Designing a minibinder against an AsnC family transcriptional regulator

The target was an AsnC family transcriptional regulator from Micrococcaceae, possibly a single domain of it.

Target sequence: MAREAHDERPRGTMTEKEYRMAERERPELDDTDRRILEELSADARQSVTALAAKVHISRAHAYERIRRLHEQGVVLRYTAVIDPARAGLEASAYVTVRLKQNTWPSLCVKLRKIPQVQHIALVGGTFDVMLLVRARGTAELREVIFDRIQPMPEVVDTQTFLIFEDVDVRG

Starting binder sequence: MEKISKEDYEEVKRKLQEYSDIMSKEDIEFTLDFVKGLPAGLEVEVYKPSPEANHVVVSITYRKQ

Every structure and every effect on binding described here was computed, and none was measured.

The first design made the binder swaps F30Y and K64V. Helix residue F30 had rested against target A91, T138, L162 and F164, while loop residue K64 had paired its backbone with target V156, near the like charge of target K100. The variant was predicted to bind less tightly than the starting binder, which remained the reference, the best design so far. Y30 hydrogen-bonded to the backbone of target S92 and I163 but left L162, and V64 kept the pairing. The new polar bonds may not have repaid the lost packing, though neither swap was tested alone.

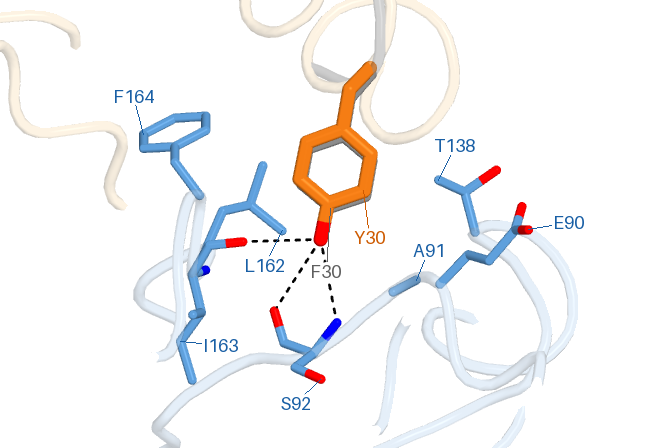
F30Y beside target A91, S92, T138, L162, I163 and F164, with the old side chain gray, the new one orange and target residues blue. In every panel, a dashed line is a polar contact in that particular model; the text goes by what most predictions agree on, which may be fewer bonds.

Next came M23Q and V58P. Loop residue M23 had touched target F164; V58, in the binder's second strand, had touched target L162 and F164 and shared a backbone hydrogen bond with L162. The binder carrying these swaps fell far short of the reference in predicted binding. Q23 only grazed F164, and P58 lost L162 altogether. Proline has no amide hydrogen and suits strands poorly, so it plausibly disrupted the pairing between binder and target strands.

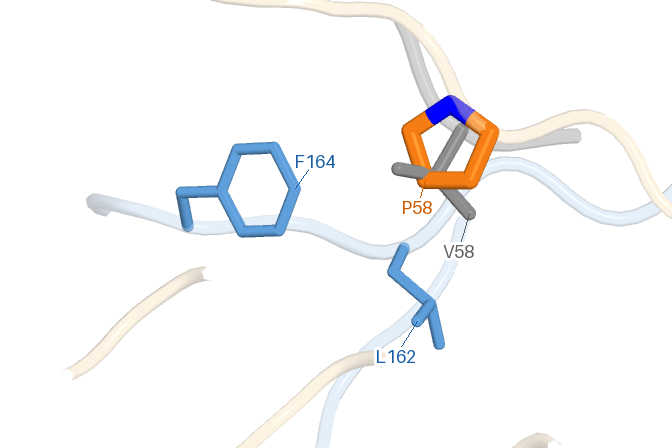
V58P with target L162 and F164.

F34N and V57F changed a helix residue that had nestled among target T138, L141, R142, F146 and L162, and a strand residue that had met target F161. Against the reference, the pair likely lost heavily on modelled binding. N34 reached only T138 and L162, and F57 found no lasting contact. A small, polar asparagine probably could not cover this largely nonpolar patch, although either swap could have contributed.

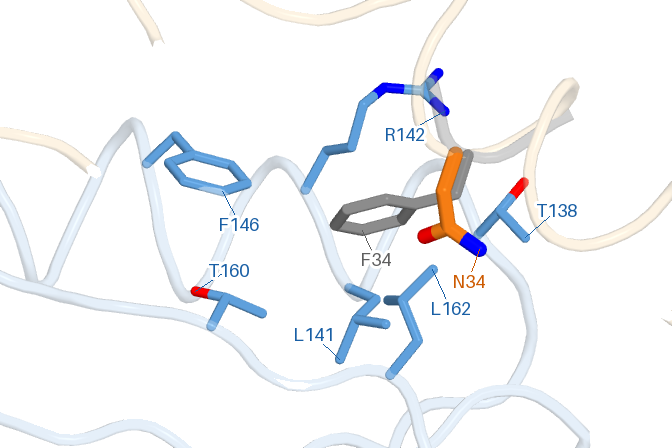
F34N among target T138, L141, R142, F146 and L162.

Another design combined S59Q with K64S. Strand residue S59 had hydrogen-bonded to target Q159 and touched F161, and K64 had lain against target V156. This variant was predicted to bind about as tightly as the reference and was not kept. Q59 retained only F161, but binder T61 picked up target Q159. S64 held on to V156 and added hydrogen bonds there and to target D157. Small losses and gains may have cancelled.

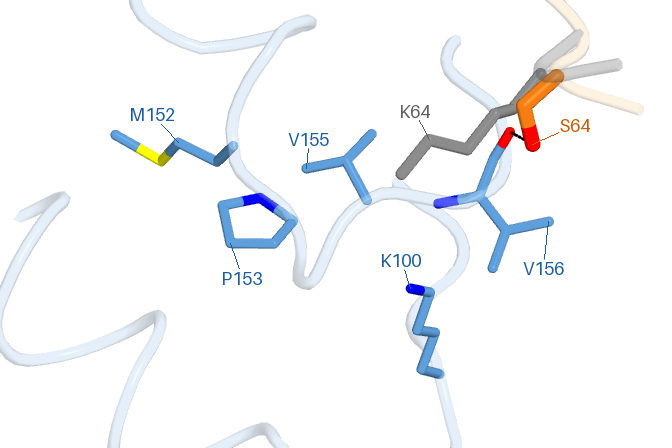
K64S near target K100, M152, V155 and V156.

F34Y added a hydroxyl to the ring lying against target L141, F146 and their neighbours, and S59G removed the side chain that had bonded to target Q159. The resulting binder underperformed the reference in computed binding. Y34 kept most of the old contacts, but both it and binder I60 lost target F146, while G59 scarcely met the target. The hydroxyl may have fitted the patch poorly, or flexible glycine may have loosened the strand.

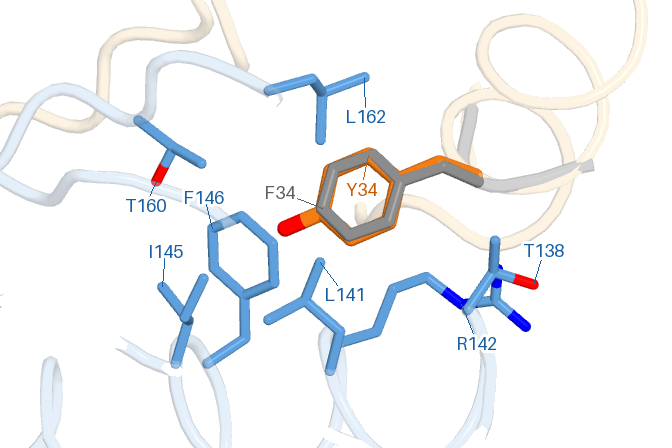
F34Y among target T138, L141, R142, I145, F146 and L162.

T31E and F34K both fell in the binder's second helix, where T31 had touched target L162 and F34 had spanned the patch between target L162 and F146. Against the reference, they likely lost by a wide margin in predicted binding. The complex could not be placed reliably, so no new contacts could be read. Burying charges against nonpolar side chains is costly, which offered a possible explanation.

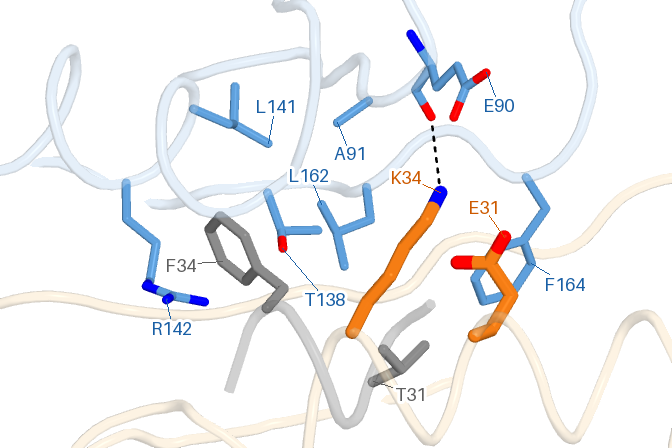
F34K and T31E with target T138, L141, R142, L162 and F164.

D33E lengthened a helix residue that had hydrogen-bonded to target T138, and V58N replaced the valine on target L162 and F164. The variant was expected to bind less tightly than the reference. E33 still touched T138 but without that hydrogen bond, and N58 merely brushed the target strand, its backbone pairing gone. Asparagine is more polar than valine and favors strands less, which may have added to the loss at T138.

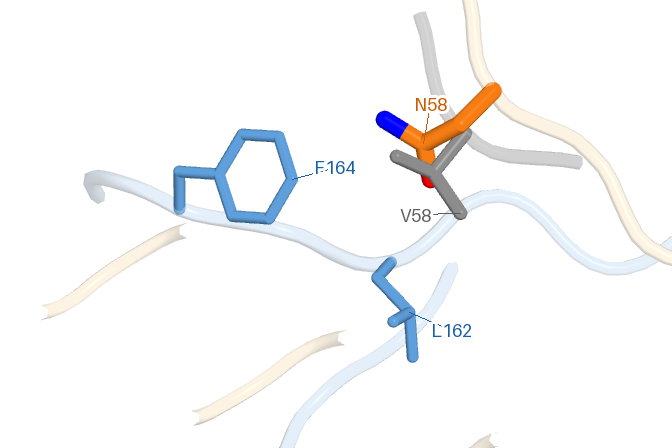
V58N with target L162 and F164.

E45R and R63E reversed two charges on the binder's strands. E45 had only skimmed target Q159, and R63 had leaned on target D157. The binder carrying both roughly matched the reference in modelled binding and was set aside. Neither new residue held a steady contact, and binder Y62 and K64 lost their backbone bonds to target T158 and V156. New packing by binder I60 on target T160, and T61 on target Q159, may have compensated.

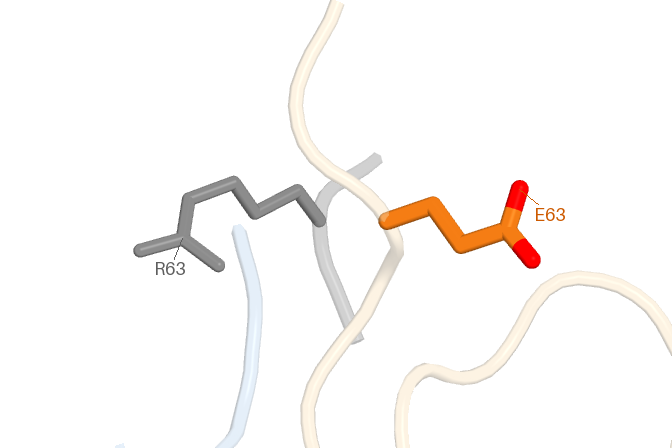
R63E, with the old binder laid onto the new pose and no target residue close enough to draw.

D33H and F34Q altered adjacent helix residues, the one bonded to target T138 and the ring that reached target L141 and F146. Against the reference, this design likely lost a great deal of predicted binding. H33 gave up the hydrogen bond to T138. Q34 bonded to the backbone of T138 but no longer met L141 or F146. Again, a polar bond seemed a poor substitute for aromatic packing, though the effects of the swaps could not be separated.

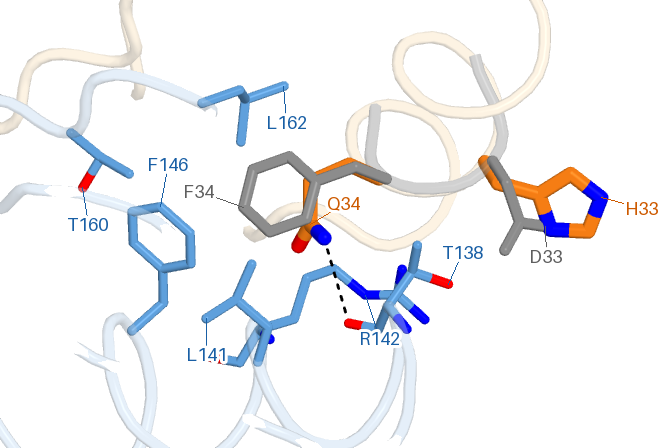
F34Q and D33H among target T138, L141, R142, F146 and L162.

T31A was paired with Y62R. T31 had touched target L162, while strand residue Y62 had rested on target Q150 and paired its backbone with T158. The variant was computed to bind about as tightly as the reference, which stayed in place. A31 touched target F164 instead, R62 made only glancing contact, and binder K64 lost its backbone bond to target V156. Binder F34 and I60 both gained packing on target T160, perhaps offsetting the looser strand end.

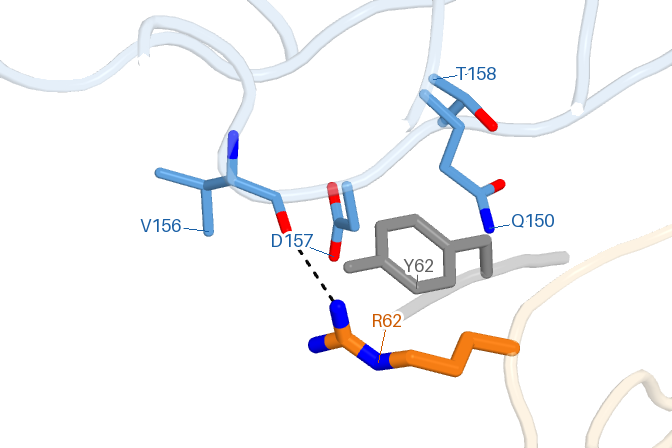
Y62R near target Q150, V156, D157 and T158.

V58P returned, now with R63K, at positions that had paired with target L162 and touched target D157, respectively. This binder greatly underperformed the reference in predicted binding. K63 preserved the D157 contact, whereas P58 again lost both packing and backbone bonding to L162. Similar results with different companion swaps pointed to proline as the likely cause.

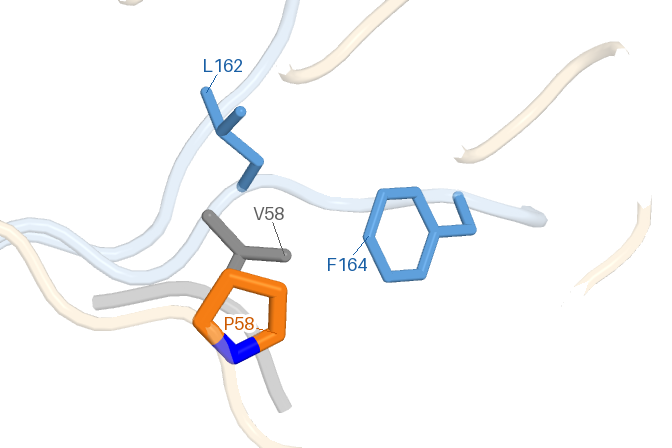
V58P beside target L162 and F164.

T31Y and V58W put aromatic rings at two positions that had both contacted target L162. Against the reference, they likely lost badly on computed binding. Y31 touched target L162 and F164, but W58 kept only F164 and lost its backbone bond. Binder M23 and V57 also came away from target F164 and F161. The added bulk may have pushed the strands apart, suggesting that nonpolar character alone was not enough here.

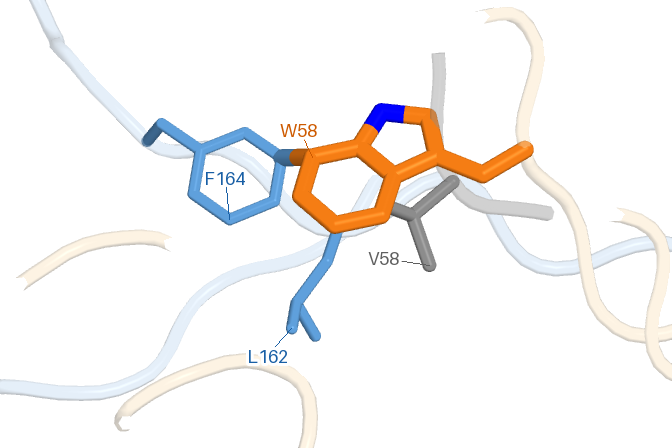
V58W with target L162 and F164.

Y62W and K64R changed the binder's tail end, where Y62 had met target Q150 and T158, and K64 had paired with target V156 near K100. The variant was predicted to bind more tightly than the reference and took its place, so both swaps were carried forward. With the backbone pairing intact, W62 spread across target Q150, V155 and D157, and R64 hydrogen-bonded to the backbone of target Q150, M152 and V155. The larger ring probably covered more surface, while arginine's branched tip suited the carbonyls of the target loop. Neither swap could be credited alone.

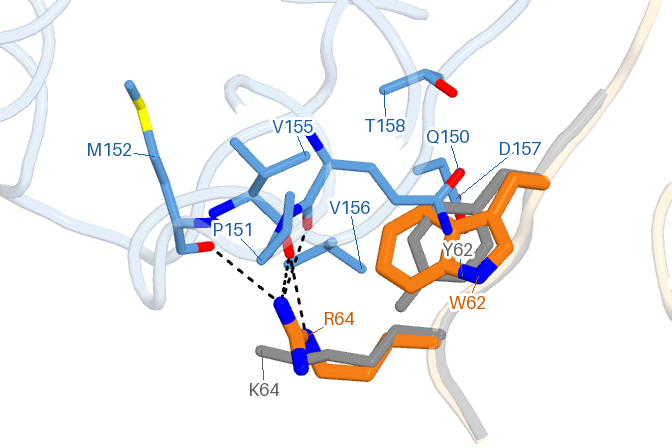
K64R and Y62W among target Q150, M152, V155, V156, D157 and T158.

D8Q, in the binder's first helix, and V44I, in its first strand, replaced residues with no stable target contact. The binder carrying them outperformed the reference in modelled binding and became the new reference. Q8 and I44 made no stable contact either, so the interface contacts did not explain the gain. An effect on the binder's own fold was possible.

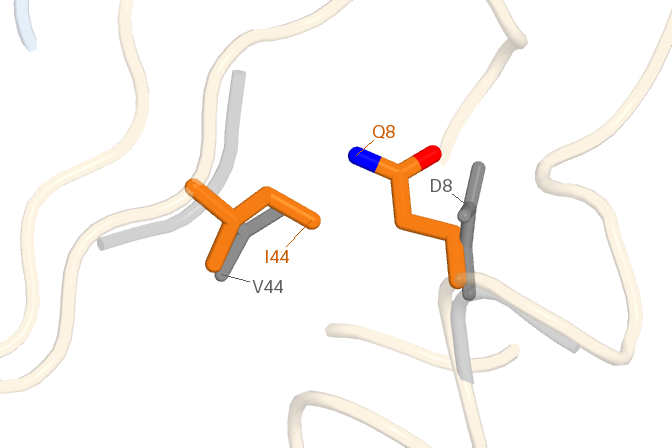
D8Q and V44I, with no target residue near enough to draw.

M23I and L42V exchanged nonpolar loop residues that had touched target F164 and F146, respectively. Against the reference, they likely tied on predicted binding and were not adopted. I23 still met F164, but the shorter V42 hardly reached F146, and binder I60 lost that contact too. Some packing around target F146 thus appeared dispensable.

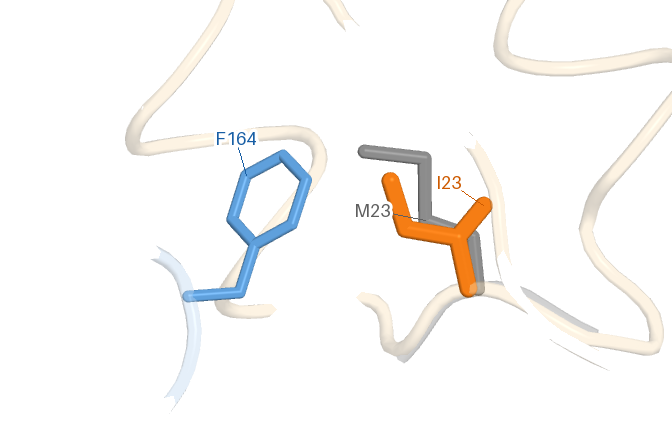
M23I beside target F164.

M23I was then combined with E11R. M23 had lain on target F164, while E11, in the first helix, had no regular partner on the target. This variant was expected to bind about as tightly as the reference, which was retained. I23 again touched F164, and R11 found no steady contact. Isoleucine seemed an adequate nonpolar stand-in for methionine.

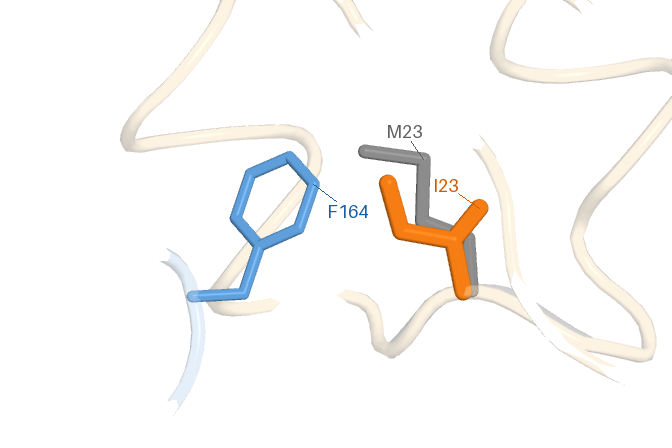
M23I with target F164.

V57F and W62T both lay in the second strand. V57 had touched target F161, and W62 had covered target Q150, V155 and D157. The binder carrying them fell far below the reference in computed binding. F57 again had no lasting contact. T62 touched target F146 and hydrogen-bonded to Q150 and T158, but left V155 and D157, and binder R64 lost its bonds to the backbone of target Q150, M152 and V155. Tryptophan may have helped position the arginine, but V57F had appeared in an earlier large loss and could also have been responsible.

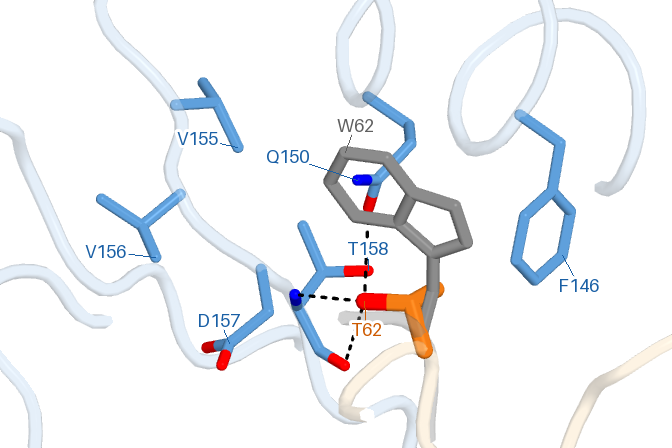
W62T among target F146, Q150, V155, D157 and T158.

D33I and R64F replaced side chains that had hydrogen-bonded to target T138 and to the backbone around target M152, respectively. Against the reference, the pair likely lost heavily on predicted binding. No dependable arrangement of the complex emerged, so contacts could not explain the result. Neither new side chain could form the old hydrogen bonds, which may have mattered.

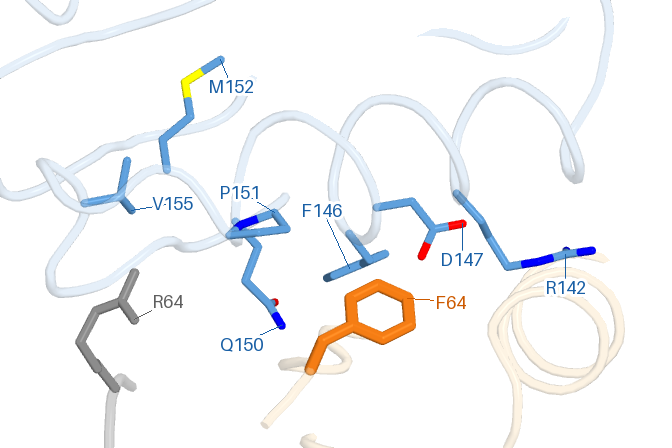
R64F, with the variant laid onto the earlier design's pose, near target F146, Q150, P151, M152 and V155.

The best design overall carried D8Q, V44I, Y62W and K64R. It was predicted to bind better than the starting binder, with a confidently modelled interface in which binder R63 also formed a salt bridge with target D157.

Final binder sequence: MEKISKEQYEEVKRKLQEYSDIMSKEDIEFTLDFVKGLPAGLEIEVYKPSPEANHVVVSITWRRQ

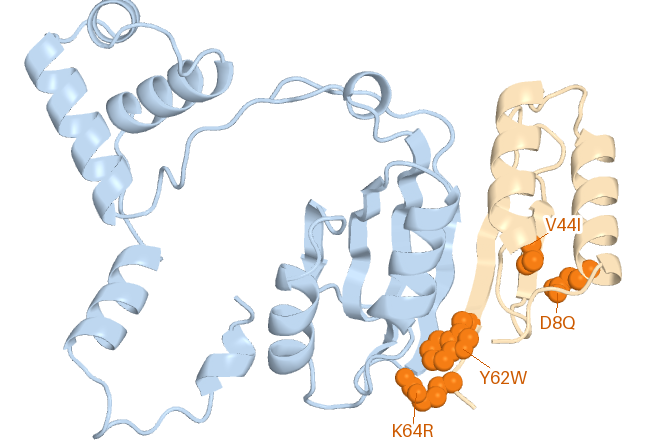
The whole final complex, with the target pale blue, the binder pale orange and the side chains that differ from the start as orange spheres.

Taken together, the predictions favored a binder that paired a strand with the target's stretch from V156 to L162 and laid a helix over the neighbouring nonpolar patch. On that helix they favored phenylalanine at 30 and especially 34, with aspartate at 33 bonding to target T138. On the strand they favored compact valines at 57 and 58, with I60 continuing the backbone pairing, followed by tryptophan at 62 together with arginine at 64 to engage target Q150, M152 and V155. Binder Q8 and I44 were favored as a pair for reasons the contacts did not reveal, while positions 11, 42, 45 and 63 tolerated the changes tried, and 23 accepted another nonpolar residue. Although swaps always came in pairs, the predictions consistently disfavored designs with a polar or charged group at 34, proline, asparagine or tryptophan at 58, phenylalanine at 57, or a replacement for aspartate at 33.